User: The target is eukaryotic 60S ribosomal protein L38: MNSDPDLYLLKRRPNNCDSSPVATRKTQVTMPKQIHEIKDFLLTARRKDARSVKIKRSRDVVKFKVRCSKYLYTLCVFDPEKADKLKQSLPPGLSVQDL

The starting binder is an antibody Fv: VH: EVQLVESGGGLVQPGGSLRLSCAASGFTFSLYRMNWVRQAPGKGLEWVGEIDSKSLSSTTHYAESVKGRFTISRDDSKNSLYLQMNSLKTEDTAVYYCARIIYYSVGHYRYGKVFDPWGQGTTVTVSS VL: DIVMTQTPLSLSVTPGQPASISCKSSQSLVGKQGNTFLNWVLQKPGQSPQRLIYEASKRFSGVPDRFSGSGSGTDFTLKISRVEAEDVGVYYCMQTLGNATFGQGTKLEIK

In silico complex, binder last:
């Protein structure tokens, strides 16, 4: 039996901060997958297949994107102080690009 | 506790200038977009303008009624927001409030975009 | 700019009776993430504005249960189930989807 660890994150159903066109099923390794809680993002960032994190700041949201083997996972953080705390909590061995 | 305190209000003649200040404490000021809102005597609230956070280059936007006459600035090292008012008119008479924009939520994932806190206001009177 | 229209502009209510305030926006206040950027604020006599309701229907911490917000898109309502003397003041709807704009205010009085 193969449980997809990414499926758990998709079932939580909070607000979606990233509107994207519909992706096709197999060609979208770079398509964002939405994570909705900071703790779930940190768990994802601690996975062995997590390679890097990009942080993008805009007027209303700070987006954290973790690149894993299968998906690019996105967390939206609206409170800038929480975003700074999250940045400081990322695993130390992970490449972090703060744009 | 998070606080905003306005100062610098007073009596000024039409055509004159005045600079308002808003002192912030209890939060990391440079991270937040800030606003000025005014209220003429006996009237409702009117947005005056905003200034983005430092990370968004402190970009400003203004209500049409004040564009070209008012300038919003910030000094993040002093945790202070400013409103420079030039070419004042009698219709600029109001209580001026500063306010911080935050995203707010209690116990769930949805967030509102709100003004919190508001300062106590400072009164500007423009008359001959 | 997004125009906010409140009705009524004045409301006189016997203590213990309900009150209802309507707010209509000139365009939808639903953002791309599905959040509704409609807020209610209260300005009590002699005070600065204070927060009451966010995201159309959610109470800020410390706001009594007798306050409820509803509506979506362009039509919104603030209700007070049992008006108390401390509820006196001017109620504003405001939107934060774009540059902030306010309704005209609804003055609530006890009588």
């Amino acid at each position: 039996m193969n449980s997809d660890p990414d499926l758990y994150l998709l079932k939580r159903r909070p607000n979606n901060c990233d509107s994207s066109p519909v992706a096709t099923r197999k060609t979208q390794v770079t398509m964002p997958k939405q994570i909705h809680e900071i703790k779930d993002f940190l768990l994802t960032a601690r996975r062995k297949d997590a390679r890097s994190v990009k942080i993008k700041r805009s007027r209303d949201v700070v987006k954290f994107k973790v690149r894993c083997s299968k998906y690019l996972y996105t967390l939206c953080v609206f409170d800038p102080e929480k975003a700074d705390k999250l940045k400081q909590s990322l695993p130390p061995g992970l490449s972090v690009q703060d744009l | 506790e998070v606080q905003l305190v306005e100062s610098g209000g007073g009596l000024v003649q039409p055509g004159g200038s005045l600079r308002l200040s808003c002192a912030a404490s209890g939060f990391t000021f440079s991270l937040y977009r800030m606003n000025w809102v005014r209220q003429a005597p006996g009237k409702g609230l009117e947005w005056v303008g905003e200034i983005d956070s430092k990370s968004l280059s402190s970009t400003t936007h203004y209500a049409e009624s004040v564009k070209g006459r008012f300038t919003i600035s910030r000094d993040d090292s002093k945790n202070s927001l400013y409103l420079q008012m030039n070419s004042l008119k009698t219709e600029d008479t109001a209580v001026y409030y500063c306010a911080r924009i935050i995203y707010y939520s209690v116990g769930h994932y949805r967030y509102g975009k709100v003004f919190d806190p508001w300062g106590q206001g400072t009164t500007v009177t423009v008359s001959s | 700019d997004i125009v906010m229209t409140q009705t009524p502009l004045s409301l006189s209510v016997t203590p213990g009776q309900p009150a209802s305030i309507s707010c209509k926006s000139s365009q939808s206040l639903v953002g791309k993430q599905g959040n509704t950027f409609l807020n209610w604020v209260l300005q009590k006599p002699g005070q600065s504005p204070q927060r009451l309701i966010y995201e159309a229907s959610k109470r800020f911490s410390g706001v009594p249960d007798r306050f409820s917000g509803s509506g979506s898109g362009t039509d919104f309502t603030l209700k007070i189930s049992r008006v108390e003397a401390e509820d006196v003041g001017v109620y504003y709807c405001m939107q934060t989807l774009g540059n902030a704009t306010f309704g005209q205010g609804t003055k609530l009085e006890i009588k």

Where do they meet?

Expert: The heavy chain covers a target loop containing Ser58, Arg59 and Asp60, plus a stretch running from Phe78 into a helix at Pro80 and Glu81. The light chain reaches target Asn15 and Cys17. Numbering is sequential along each chain. All structures and binding changes described here are computed predictions, not measurements.

User: Summarise the binding consequence of light-chain Gln33Asn.

Expert: Predicted binding is essentially unaltered, so the starting sequence remains the working design. Glutamine rests against target Cys17 and hydrogen-bonds to its backbone, while the shorter asparagine only grazes that region. The pose shifts and heavy-chain Tyr111 gains a hydrogen bond to target Asp60, which may compensate.

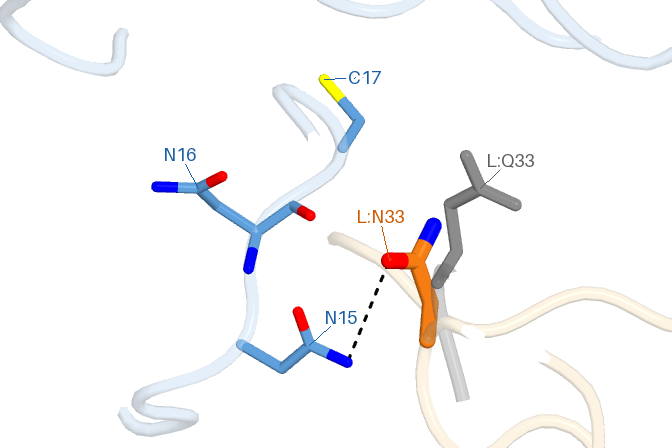
Light-chain Gln33Asn near target Asn15, Asn16 and Cys17, with the old side chain gray, the new one orange and the target blue. Each close-up shows one of several predicted models, with close polar atoms joined by dashes; some don't hold up in repeat predictions, and the text doesn't count them.

User: How does heavy-chain Thr28Lys affect the thermodynamic favourability of binding?

Expert: It is predicted to go up, and the mutation joins the working design. Lysine keeps the backbone hydrogen bond to target Glu81 and trades threonine's other contacts there for a salt bridge with target Asp84. A long, positive side chain plausibly suits this acidic helix, even though heavy-chain Tyr32 loses its hydrogen bond to target Asp79.

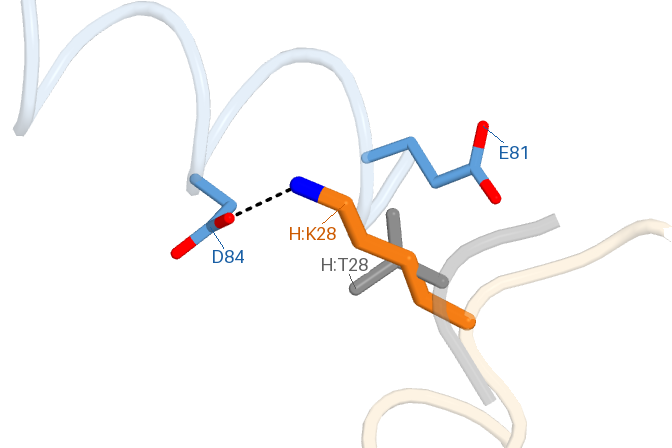
Heavy-chain Thr28Lys with target Glu81 and Asp84.

User: Suppose someone swaps in heavy-chain Arg33Glu and Asp52Gln. Is that an upgrade?

Expert: No, a large predicted downgrade. In the working design, Arg33 forms a salt bridge with target Asp60 and hydrogen-bonds to the backbone of target Arg59, whose charge Asp52 pairs with. The variant has no reliable pose. Losing these charge pairs is a likely cause, though the two mutations' effects cannot be separated here.

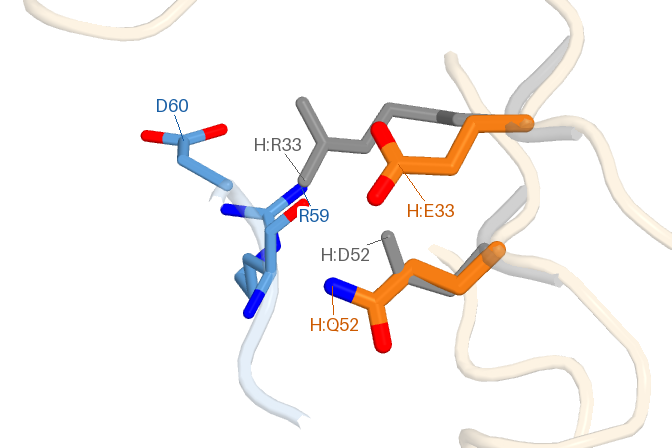
Heavy-chain Arg33Glu and Asp52Gln, overlaid on the working design's pose, with target Arg59 and Asp60.

User: What is the binding consequence of heavy-chain Tyr103Lys with Lys113Gly?

Expert: Greatly reduced binding is predicted. Tyr103 lies against target Phe78 and hydrogen-bonds to target Asp60 and the Arg59 backbone, while Lys113 makes a salt bridge with that same aspartate. The variant cannot be placed with confidence, perhaps because both holds on the loop change at once.

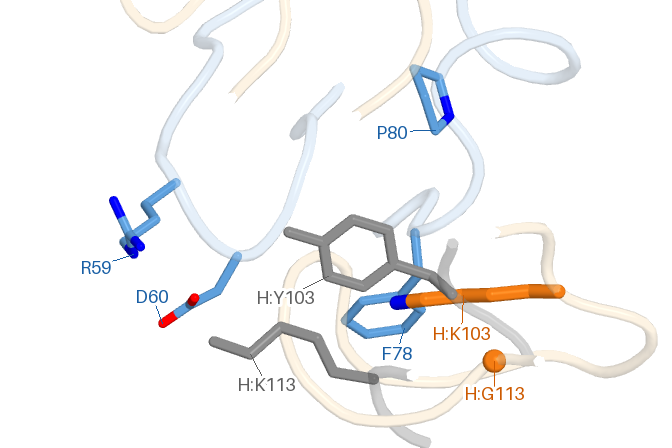
Heavy-chain Tyr103Lys and Lys113Gly with target Arg59, Asp60, Phe78 and Pro80.

User: How does favourability respond to heavy-chain Leu56Lys?

Expert: It drops sharply in the prediction. Leucine nestles against target Ser58 and Arg59. Lysine would bring a positive charge beside that arginine, so repulsion is plausible, although there is no dependable pose to show it.

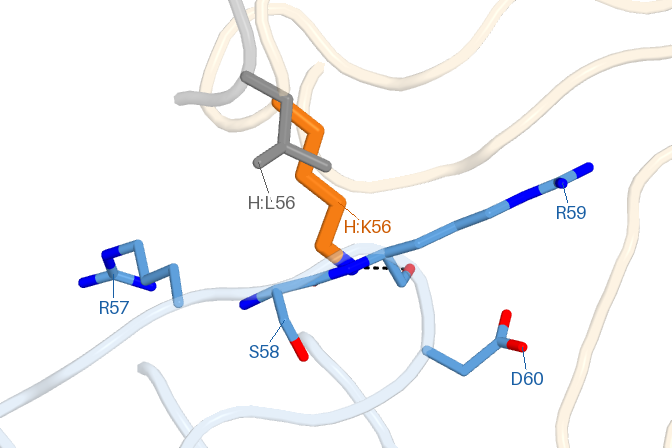
Heavy-chain Leu56Lys beside target Arg57 through Asp60.

User: Would light-chain Gly34Tyr be an upgrade?

Expert: No, more of a wash in predicted binding, so glycine stays. Neither residue makes lasting contact with the target. Neighbouring light-chain Gln33 picks up contact with target Phe78, without evident benefit.

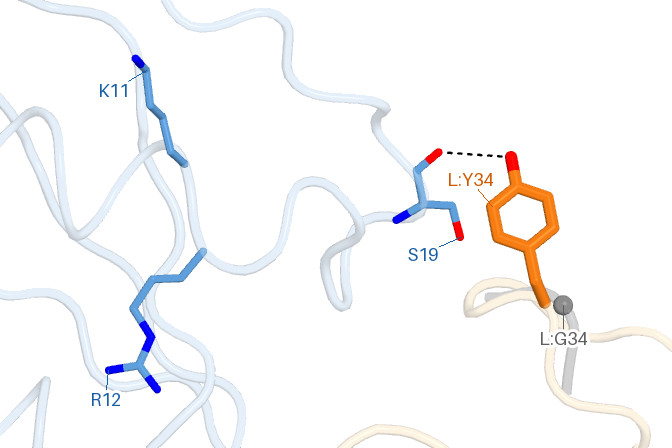
Light-chain Gly34Tyr with target Lys11, Arg12 and Ser19.

User: Sum up what heavy-chain Tyr109Ser does to binding.

Expert: Modelled binding is reduced. Tyrosine only brushes target Asn15, Cys17, His36 and Phe78, and serine skims target Gln34 and His36. However, the pose moves: heavy-chain Arg33 and Tyr103 lose their hydrogen bonds to the target Arg59 backbone, and heavy-chain His108 leaves target Glu37. The ring may therefore help position its neighbours.

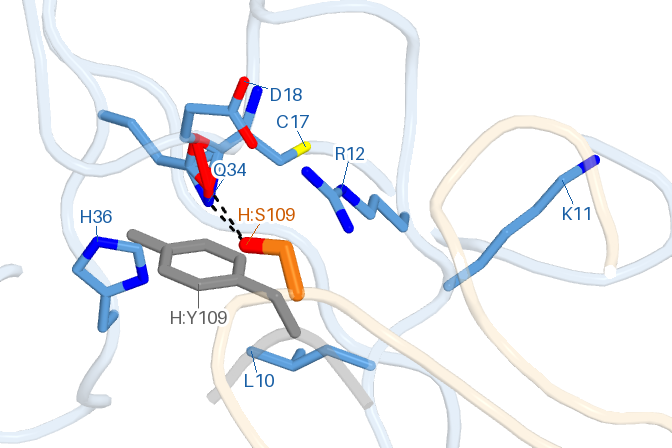
Heavy-chain Tyr109Ser, with the earlier binder overlaid on the new pose, near target Cys17, Gln34 and His36.

User: What happens to binding favourability with heavy-chain Arg33Asp alone?

Expert: It is computed to fall steeply. No trustworthy pose emerges, but aspartate would put a negative charge where arginine pairs with target Asp60. That pairing, with the packing and backbone hydrogen bond at target Arg59, apparently outweighs the cost of two arginines sitting close together.

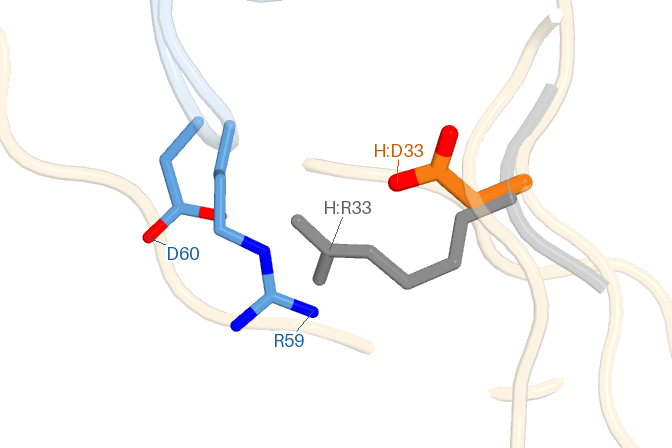
Heavy-chain Arg33Asp, overlaid on the working design's pose, with target Arg59 and Asp60.

User: Suppose heavy-chain Tyr103Trp goes in. Does binding improve?

Expert: No, it is predicted to stay about level, and the mutation is not kept. Tryptophan still lies against target Asp60 and Phe78 and hydrogen-bonds to the aspartate. As the pose shifts, its backbone partner changes from target Arg59 to Asp60. The larger ring seems to do much the same job.

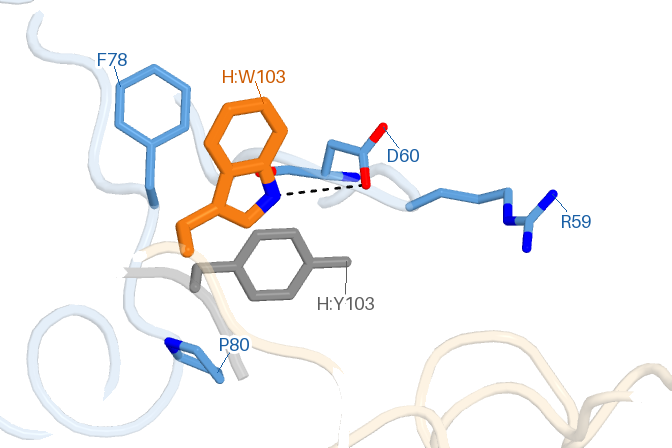
Heavy-chain Tyr103Trp with target Arg59, Asp60, Phe78 and Pro80.

User: Summarise the effect of heavy-chain Ser55Thr.

Expert: Weaker binding is expected. Both residues make only glancing contact with target Arg57, so the contacts do not explain the loss.

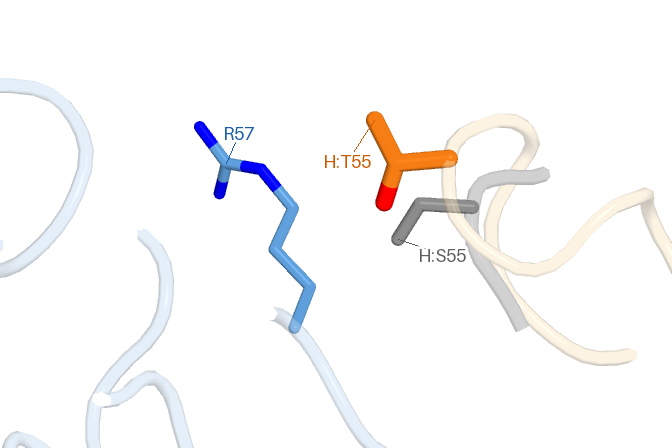
Heavy-chain Ser55Thr near target Arg57.

User: How is favourability affected by heavy-chain Leu31Asn?

Expert: It goes down a long way in the prediction. Leucine sits against target Pro80 and Glu81, whereas the variant's placement is uncertain. Asparagine is similar in size but polar, and probably a poor partner for proline's nonpolar ring.

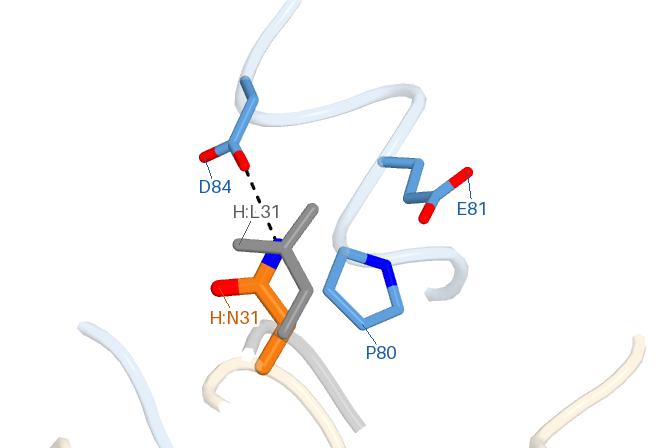
Heavy-chain Leu31Asn with target Pro80, Glu81 and Asp84.

User: Is swapping in heavy-chain Tyr111Pro an upgrade?

Expert: No, the prediction is a wash, and tyrosine stays. Tyrosine touches target Asp60 and Phe78, and proline keeps only the latter. Heavy-chain Tyr103 also loses its hydrogen bond to the target Arg59 backbone. Nonpolar contact with the phenylalanine may be enough here.

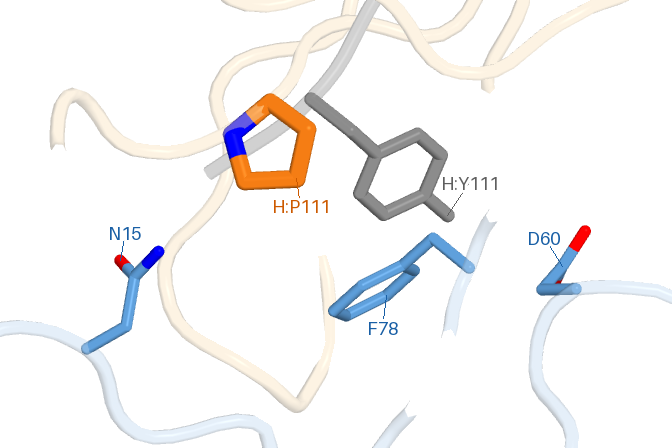
Heavy-chain Tyr111Pro with target Asn15, Asp60 and Phe78.

User: What does light-chain Lys32Asp mean for binding?

Expert: Computed binding is about the same, and the working design stands. Lysine has no persistent target partner and aspartate just reaches target Ser19, which may be why reversing the charge matters little.

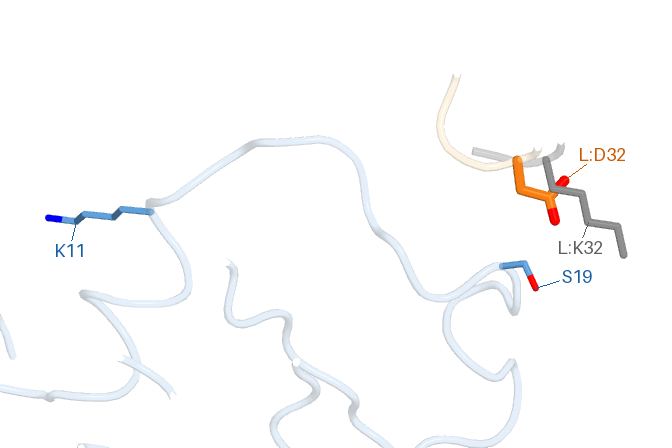
Light-chain Lys32Asp with target Lys11 and Ser19.

User: Which way does favourability move with heavy-chain Tyr111Arg plus light-chain Lys32Trp?

Expert: It is predicted to go down. The variant replaces a ring resting on target Asp60 and Phe78, along with a lysine that has no steady contact. With no reliable pose and neither mutation tried alone, the loss cannot be assigned to either.

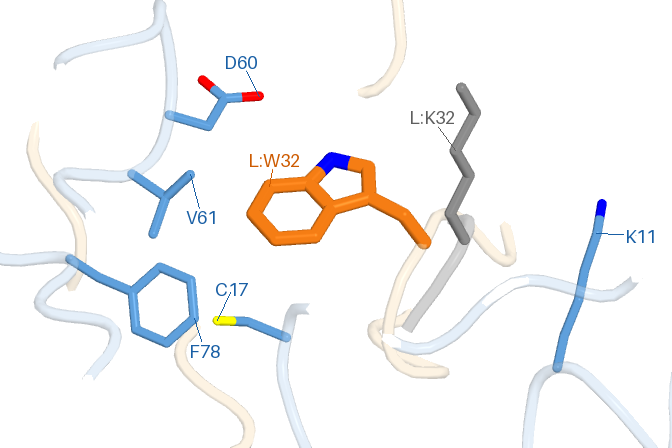
Light-chain Lys32Trp, overlaid on the working design's pose, with target Lys11, Cys17, Asp60 and Phe78.

User: Suppose someone makes heavy-chain Lys113Arg. Is that an upgrade?

Expert: No, a severe downgrade in modelled binding. Lysine forms a salt bridge with target Asp60, and although arginine keeps the charge, no convincing pose results. Its broader tip may not fit there, suggesting that shape matters as well as charge.

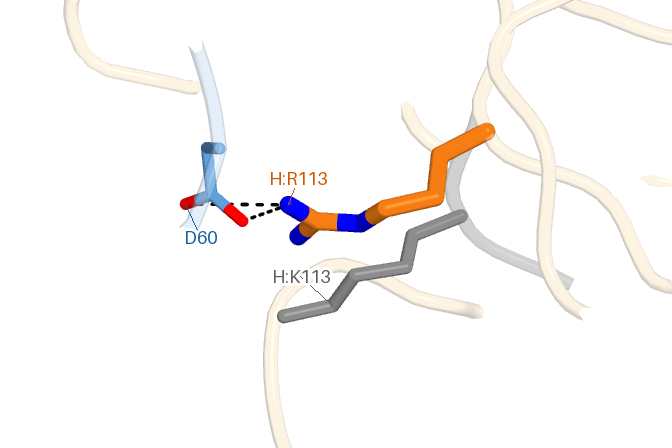
Heavy-chain Lys113Arg with target Asp60.

User: Summarise the binding consequence of heavy-chain Tyr32Trp.

Expert: Predicted binding is enhanced, and this variant becomes the working design. Like tyrosine, tryptophan covers target Pro80 and Glu81 and hydrogen-bonds to the glutamate. The new contacts lie elsewhere: heavy-chain Tyr103 meets target Pro80, and heavy-chain Lys113 settles against target Asp60. The larger ring may tighten the surrounding fit.

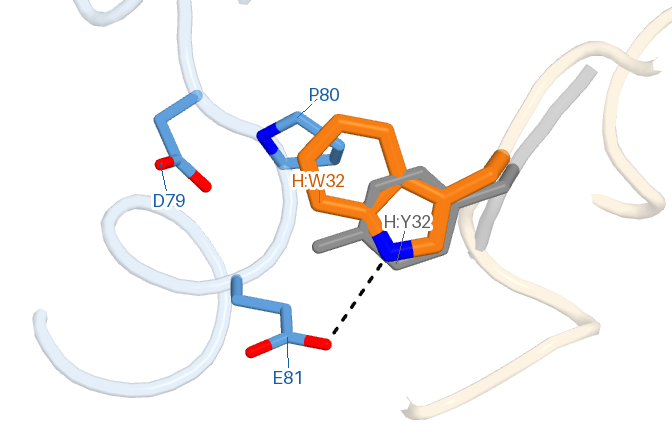
Heavy-chain Tyr32Trp with target Asp79, Pro80 and Glu81.

User: How do heavy-chain Tyr103Ile and Ser105Arg together affect favourability?

Expert: It rises in the prediction, and both are carried forward. Isoleucine keeps the packing against target Asp60 and Phe78 but gives up tyrosine's hydrogen bonds and its contact with target Pro80. Where serine has no steady partner, arginine forms a salt bridge with target Glu37, hydrogen-bonds to the target His36 backbone and leans on target Phe78. That added reach may help, but neither mutation is tested alone.

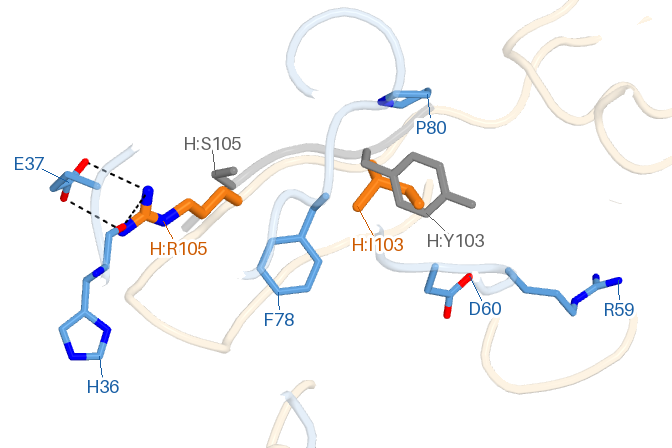
Heavy-chain Tyr103Ile and Ser105Arg with target His36, Glu37, Asp60 and Phe78.

User: Would heavy-chain Tyr104Phe be an upgrade?

Expert: Yes, a predicted upgrade, and it enters the working design. Tyrosine makes no stable target contact, and phenylalanine, lacking the hydroxyl, merely grazes target Phe78. So faint a contact leaves the gain largely unexplained.

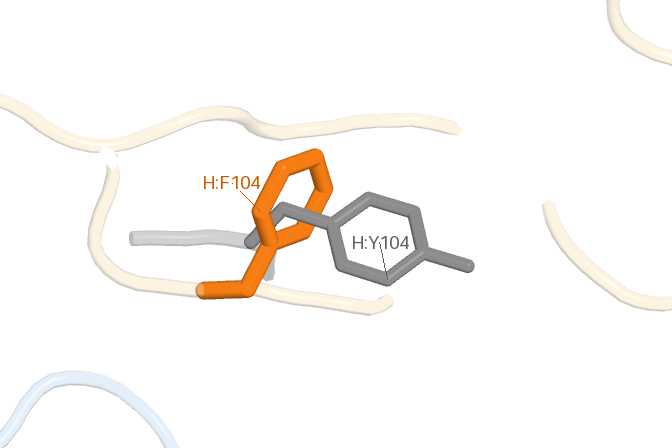
Heavy-chain Tyr104Phe, with no target residue close enough to draw.

User: Which design is best overall?

Expert: The one combining heavy-chain Thr28Lys, Tyr32Trp, Tyr103Ile, Tyr104Phe and Ser105Arg with the unchanged light chain. It is predicted to bind far better than the start, with a confidently modelled interface.

Its sequence is: VH: EVQLVESGGGLVQPGGSLRLSCAASGFKFSLWRMNWVRQAPGKGLEWVGEIDSKSLSSTTHYAESVKGRFTISRDDSKNSLYLQMNSLKTEDTAVYYCARIIIFRVGHYRYGKVFDPWGQGTTVTVSS VL: DIVMTQTPLSLSVTPGQPASISCKSSQSLVGKQGNTFLNWVLQKPGQSPQRLIYEASKRFSGVPDRFSGSGSGTDFTLKISRVEAEDVGVYYCMQTLGNATFGQGTKLEIK

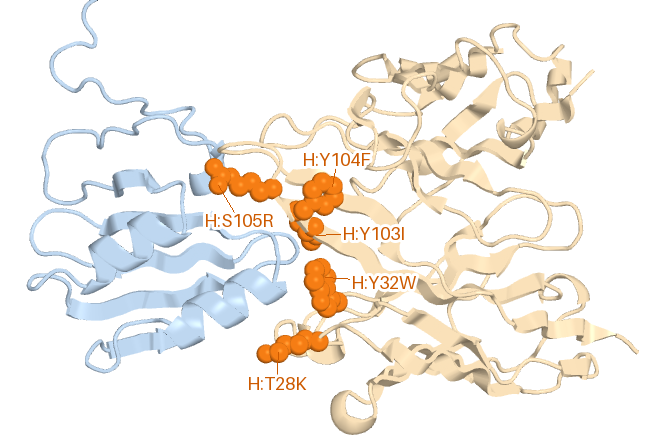
The whole final complex, with the target pale blue, the binder pale orange and side chains that differ from the start as orange spheres.

User: What does this target want from a binder?

Expert: The predictions favour matched charges around target Arg59 and Asp60: acidic heavy-chain Glu50 and Asp52 for the arginine, basic heavy-chain Arg33 and Lys113 for the aspartate, and nonpolar heavy-chain Leu56 alongside. At the target helix, they favour heavy-chain Leu31 and Trp32 over target Pro80 and Glu81, with heavy-chain Lys28 reaching target Asp84.

Target Phe78 appears to accept several hydrophobic shapes at heavy-chain positions 103 and 111. Nearby, the predictions prefer heavy-chain Phe104 and the pairing of heavy-chain Ile103 with Arg105, which extends to target Glu37.

On the heavy chain, they argue against an acid at 33, lysine at 56, asparagine at 31 and serine at 109, and even against the conservative Lys113Arg and Ser55Thr. The single light-chain mutations at 32 to 34 leave predicted binding about level, consistent with the heavy chain carrying this interface.